# Side-chain changes in a minibinder against a response regulatory domain

The starting design is a 64-residue minibinder that sits with its first and third helices against a response regulatory domain-containing protein from an Alphaproteobacteria bacterium.

Target sequence: MNKAIIIMLISVNDMPRPRLLIIDDEEMFCAFVAEVAEEMGYEVRVLTTSGEFIATFNAFQPQAVFLDMVMPELDGTEITRLLAERKFCGKLFIVTGYNQQYSKIAKALGELGGLSDVERLSKPLRLEELRRVLRI

Starting binder: QRSVYDRIYQALEEFAEKNPNFTREEFKKEYRRVAKEISEDEEYYDDEAFIEFLYRRLRKKVRR

On the binder's first helix, Tyr5 lies against target Glu26, Phe29, Lys123 and Pro124 and hydrogen-bonds to the backbone of target Leu125, while Tyr9 meets target Met28. On its third helix, Ala49, Phe50, Phe53 and Arg57 together cover target Met28, Ala31, Phe32, Glu35 and Leu127, and Arg56 forms a salt bridge with target Glu35.

All structures and effects on binding are computed estimates, untested by experiment. Each variant makes one change to the parent, the best binder up to that point.

1. Asp6Arg is predicted to weaken binding. Binder Asp6, on the first helix, sits close to the like charge of target Glu26. Arginine removes that repulsion but only grazes target Asp25 and Glu26, so the apparent charge match yields no salt bridge.

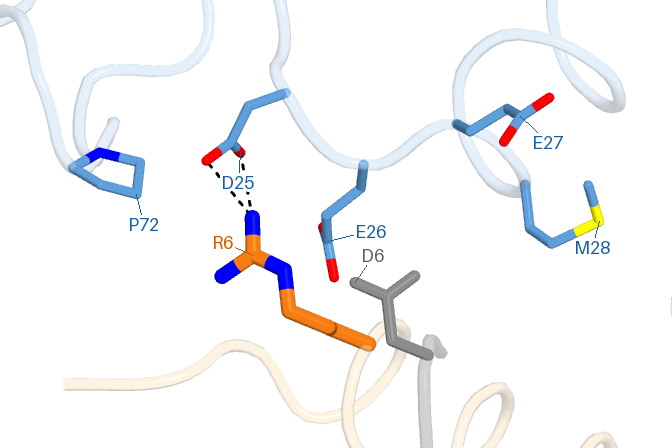
Asp6Arg near target Asp25, Glu26, Glu27 and Met28, with the old side chain gray, the new one orange and target residues blue. These views use one predicted model apiece and draw its polar contacts as dashes; the text follows the consensus of the predictions, so the two can differ.

2. Swap in Tyr5Glu and the modelled binder ends up weaker. The ring's packing and the hydrogen bond to target Leu125 disappear, leaving a carboxylate that just brushes target Glu26. Binder Tyr45 picks up target Phe32 and Leu125, apparently without making up the loss.

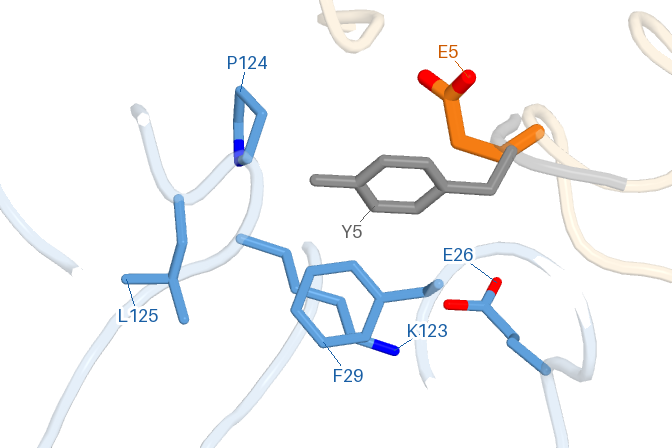
Tyr5Glu with target Glu26, Phe29, Lys123, Pro124 and Leu125.

3. Judged against the parent, the Ala49Phe variant's predicted hold is looser. Both side chains rest on target Leu127 from the third helix. The ring finds no additional partner, which suggests bulk that this site cannot use.

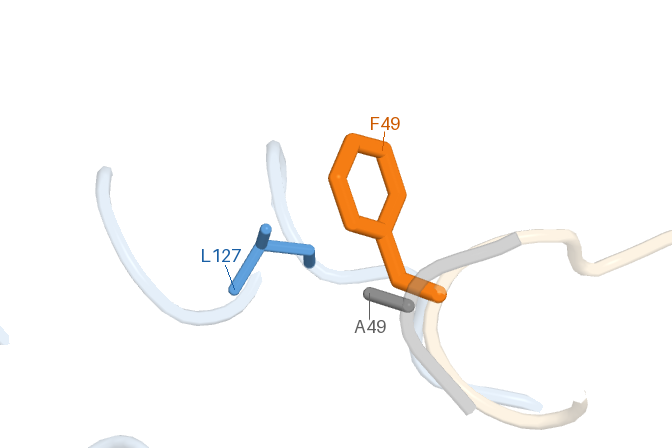
Ala49Phe beside target Leu127.

4. Asp46Trp weakens computed binding. The backbone of binder Asp46, in a loop, hydrogen-bonds to target Arg126, whereas tryptophan makes no lasting contact. Losing that bond may be the cost, even though binder Leu54 now reaches target Met28.

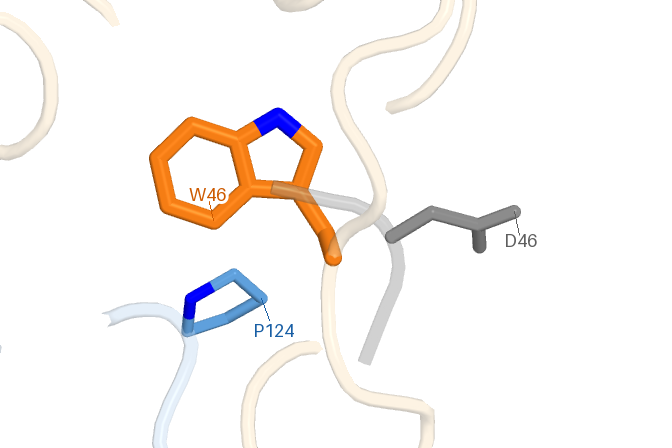
Asp46Trp near target Pro124, with the old binder laid onto the new pose.

5. With Asp47Gln, the binder is predicted to end up much stronger. Aspartate at this loop position only skims target Leu125 and Arg126, while glutamine settles against target Pro124. A longer, uncharged side chain plausibly suits the nonpolar proline ring better. This variant becomes the parent.

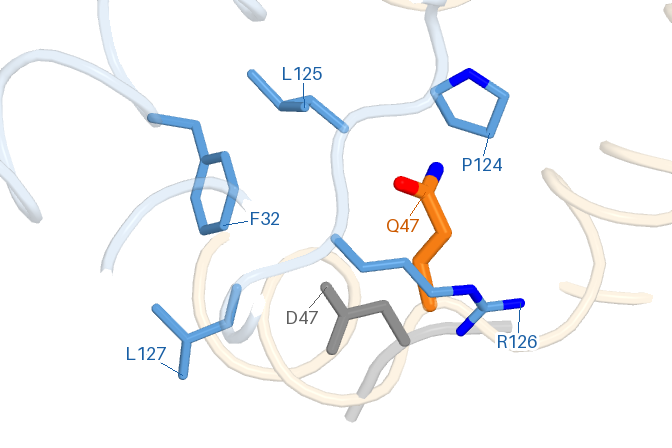
Asp47Gln with target Phe32, Pro124, Leu125, Arg126 and Leu127.

6. The Glu43Tyr variant's modelled hold is far looser than the new parent's. This loop position extends its contact from target Pro124 to Gly97 and Lys123 as well. However, binder Tyr5 loses target Lys123 and Pro124, and binder Val4 loses its backbone hydrogen bond to target Glu26. The new ring seems to compete with Tyr5 for the same surface.

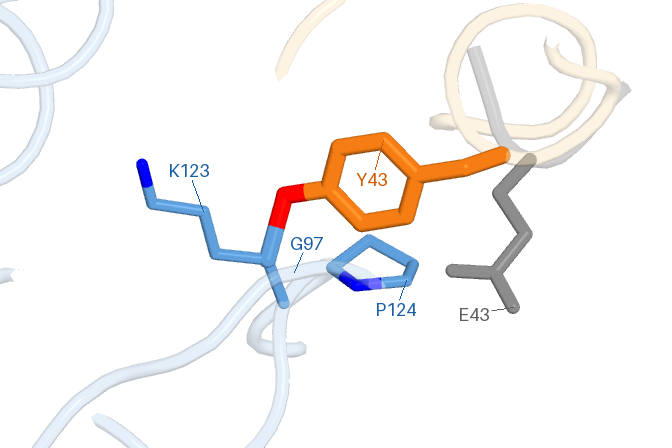
Glu43Tyr with target Gly97, Lys123 and Pro124, the old binder overlaid on the new pose.

7. Glu43Lys is expected to weaken binding. Lysine keeps the contact with target Pro124, but binder Phe50 leaves target Met28. A positive charge may be unwelcome near target Lys123 and Arg126, although the contacts show no direct repulsion.

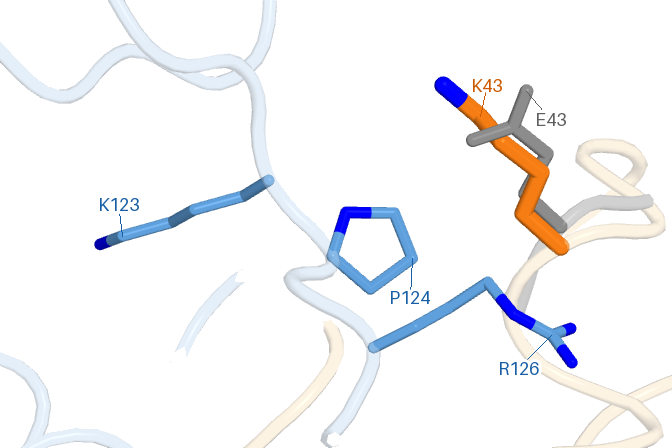
Glu43Lys with target Lys123, Pro124 and Arg126.

8. Swap in Gln1Met and the prediction is a weaker binder. The terminal glutamine leans on target Tyr98, while methionine finds no stable partner. Binder Ser3 gains a hydrogen bond to target Glu26, but Val4 loses its own, and Asp6 parts from target Glu27. The change appears to unsettle the binder's N-terminal segment.

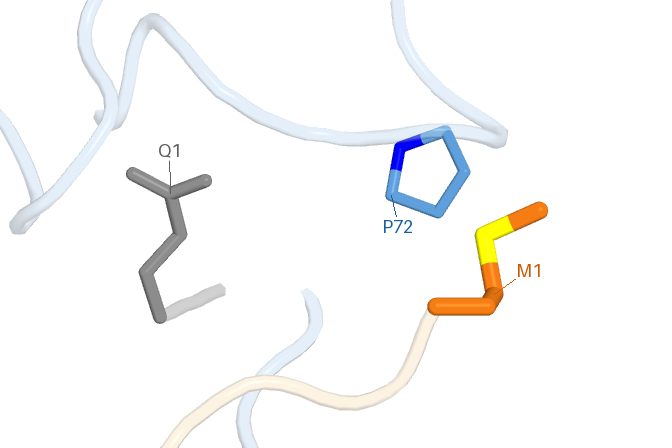
Gln1Met near target Pro72, with the old binder superimposed on the new pose.

9. Compared with the parent, Tyr5Trp has a far looser computed hold. Of tyrosine's partners, tryptophan keeps only target Phe29, and neighboring binder Val4 and Asp6 lose hydrogen bonds to target Glu26 and Glu27, respectively. New hydrogen bonds from binder Ser3 and Tyr44 do not compensate. The site probably needs both tyrosine's shape and its hydroxyl.

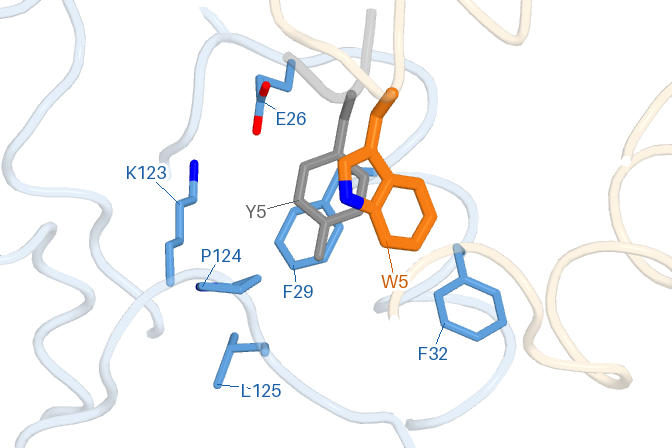
Tyr5Trp among target Glu26, Phe29, Phe32, Lys123, Pro124 and Leu125.

10. Ala49Leu greatly weakens predicted binding. In the parent, alanine fits against target Phe32 and Leu127. The variant cannot be placed reliably on the target, so its contacts are unknown. Together with Ala49Phe, this suggests a tight space, though size alone does not explain the severity here.

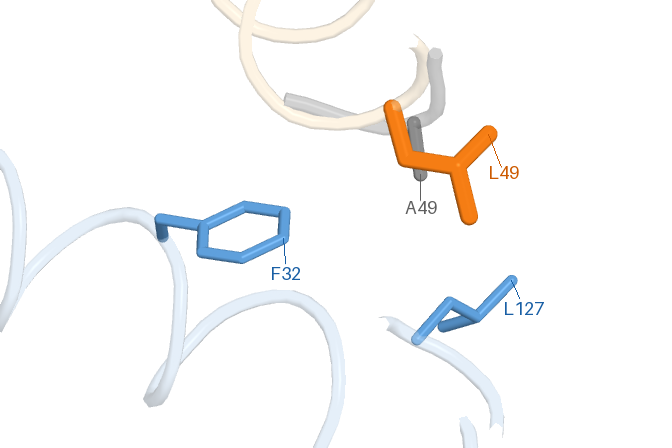
Ala49Leu with target Phe32 and Leu127.

11. Put in Ser3His and the modelled binder comes out stronger. Serine, in the N-terminal loop, hardly reaches target Glu26. Histidine lies against both target Asp25 and Glu26 and hydrogen-bonds to Asp25, while binder Asp6 gains a backbone hydrogen bond to target Glu26. A larger hydrogen-bond donor seems to suit this acidic loop, although Asp6 loses contact with target Glu27 and binder Asp46 loses its bond to target Arg126. This variant, which retains Gln47, becomes the parent.

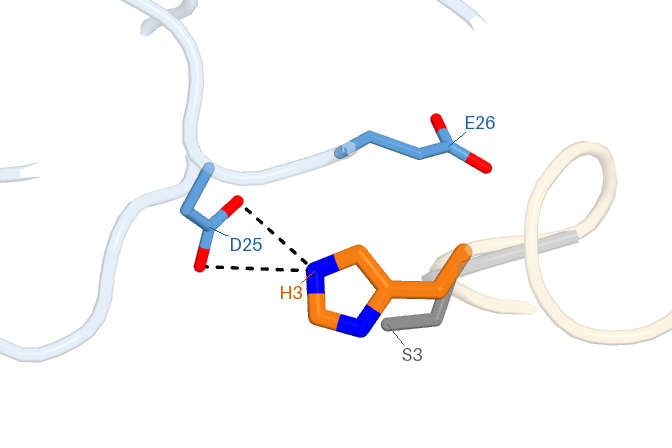
Ser3His beside target Asp25 and Glu26.

12. Against this parent, the Val4Glu variant's predicted hold is neither noticeably firmer nor looser. The backbone hydrogen bond from this first-helix position to target Glu26 survives despite the added like charge, and binder Tyr5 gains target Met28. The position seems to contribute mainly through its backbone.

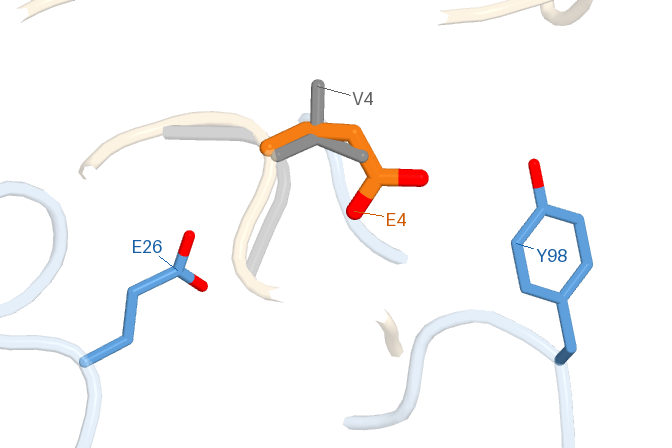
Val4Glu with target Glu26 and Tyr98.

13. Val4Lys weakens modelled binding. Lysine keeps the same backbone bond but forms no salt bridge with target Glu26. Binder Phe53 and Leu54 both come off target Met28, which may account for the decline, though the local contacts do not explain that shift.

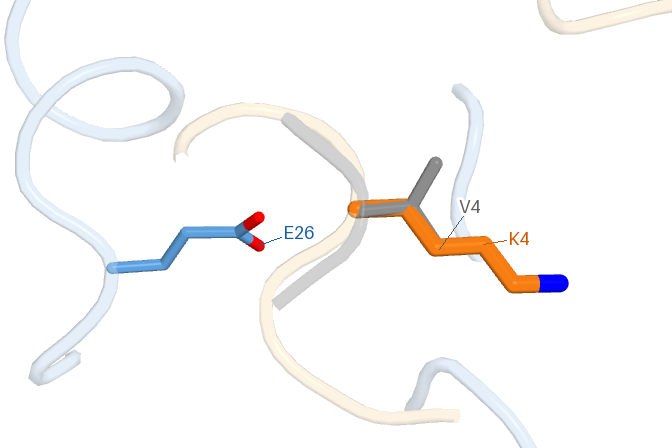
Val4Lys beside target Glu26.

14. Swap in Gln47Asn and the design is expected to bind much like the parent. The shorter amide trades packing against target Pro124 for a hydrogen bond to the backbone of target Leu125. Binder Asp46 regains its bond to target Arg126, and Tyr5 reaches target Met28. Either neutral amide appears workable, and the parent keeps glutamine.

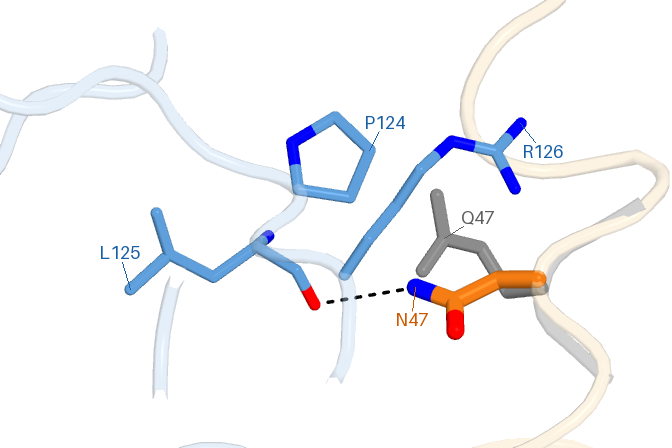
Gln47Asn with target Pro124, Leu125 and Arg126.

15. The Leu54Tyr variant's computed hold is looser than the parent's. Tyrosine still touches target Met28 from the third helix, but binder Phe53 and Arg57 no longer do. The larger ring may crowd its neighbors off the methionine.

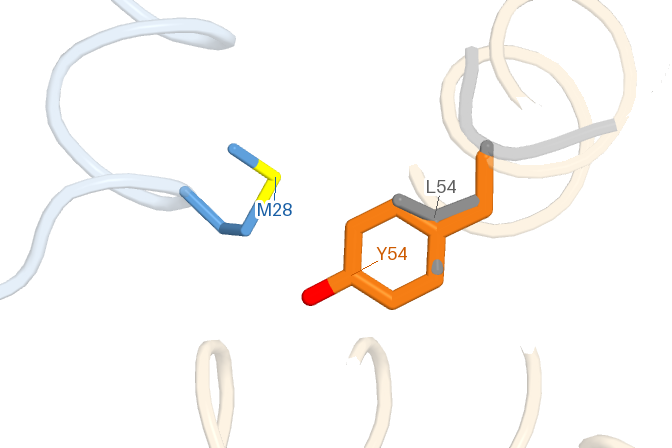
Leu54Tyr beside target Met28.

16. Glu43Ala leaves predicted binding about the same and is not carried forward. In this parent, glutamate touches target Pro124 and forms a salt bridge with target Arg126. Alanine keeps only the proline contact, so the bridge seems to add little. The earlier tyrosine and lysine results therefore probably reflect what those side chains introduce.

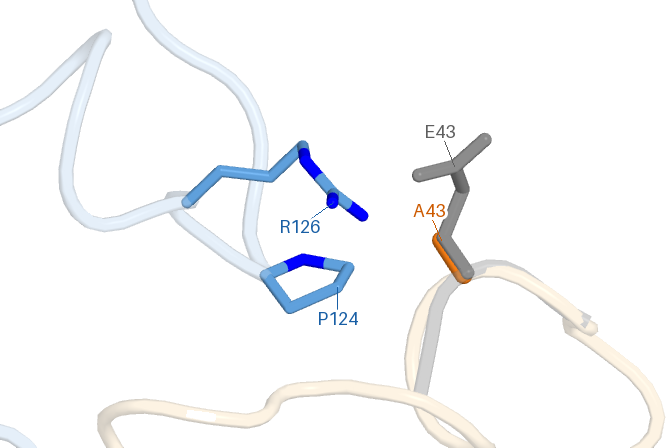
Glu43Ala with target Pro124 and Arg126.

17. Put Asp46Trp into the current parent and modelled binding stays about level, so aspartate remains. Tryptophan again has no stable partner, but aspartate now only grazes target Arg126. Unlike in variant 4, there is no backbone hydrogen bond to lose, which may explain the different result.

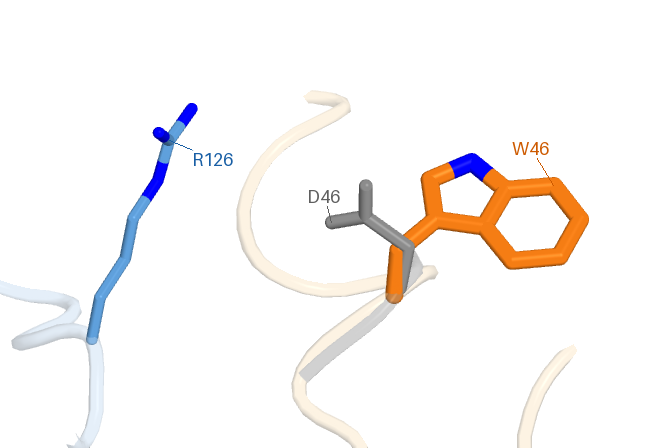
Asp46Trp near target Arg126.

18. Judged against the parent, the Phe50Leu variant's expected hold is about as firm. Leucine on the third helix keeps target Phe32 but gives up target Met28, which binder Tyr5 now touches. A smaller hydrophobic side chain seems sufficient, though the parent keeps phenylalanine.

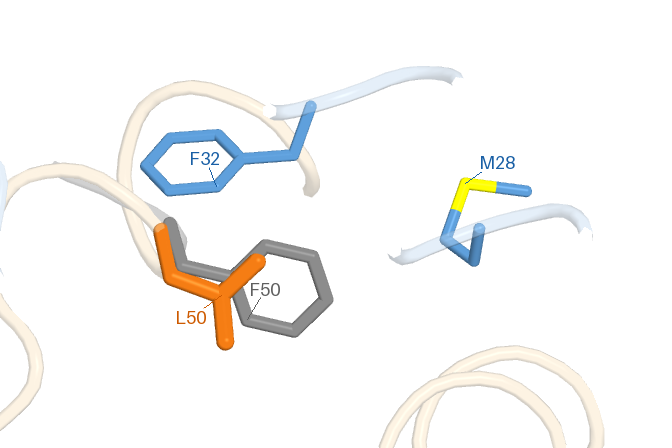
Phe50Leu with target Met28 and Phe32.

The best design overall is Ser3His/Asp47Gln, from variant 11. It is predicted to bind far better than the starting design, and its interface is modelled with confidence.

Final binder: QRHVYDRIYQALEEFAEKNPNFTREEFKKEYRRVAKEISEDEEYYDQEAFIEFLYRRLRKKVRR

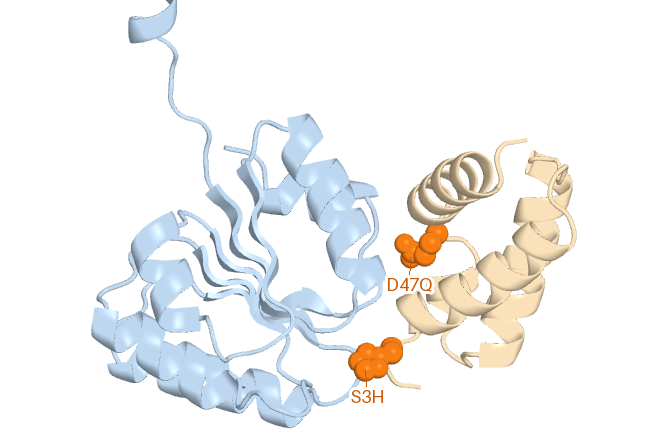
The whole final complex, with the target pale blue, the binder pale orange and the Ser3His/Asp47Gln side chains as orange spheres.

The predictions favor a binder with tyrosine at position 5, spanning target Glu26, Phe29 and the loop from Lys123 to Leu125. Neither glutamate nor tryptophan can stand in for it. At target Asp25 and Glu26, they favor hydrogen bonds from binder His3 and the backbone of positions 4 to 6. Beside target Pro124 and Leu125, they favor a neutral amide at binder position 47.

On the third helix, the favored arrangement keeps Ala49 small against target Phe32 and Leu127, with phenylalanine or leucine at position 50. Binder Phe53, Leu54 and Arg57 share target Met28 with Tyr9, and Arg56 pairs with target Glu35, although of these only Leu54 is varied.

The predictions argue against positive charges at binder positions 4, 6 and 43, even where an acidic target residue lies nearby. They also discourage methionine at position 1, added bulk at 49, and tyrosine at 43 or 54, where the new ring's contacts come at the expense of existing ones.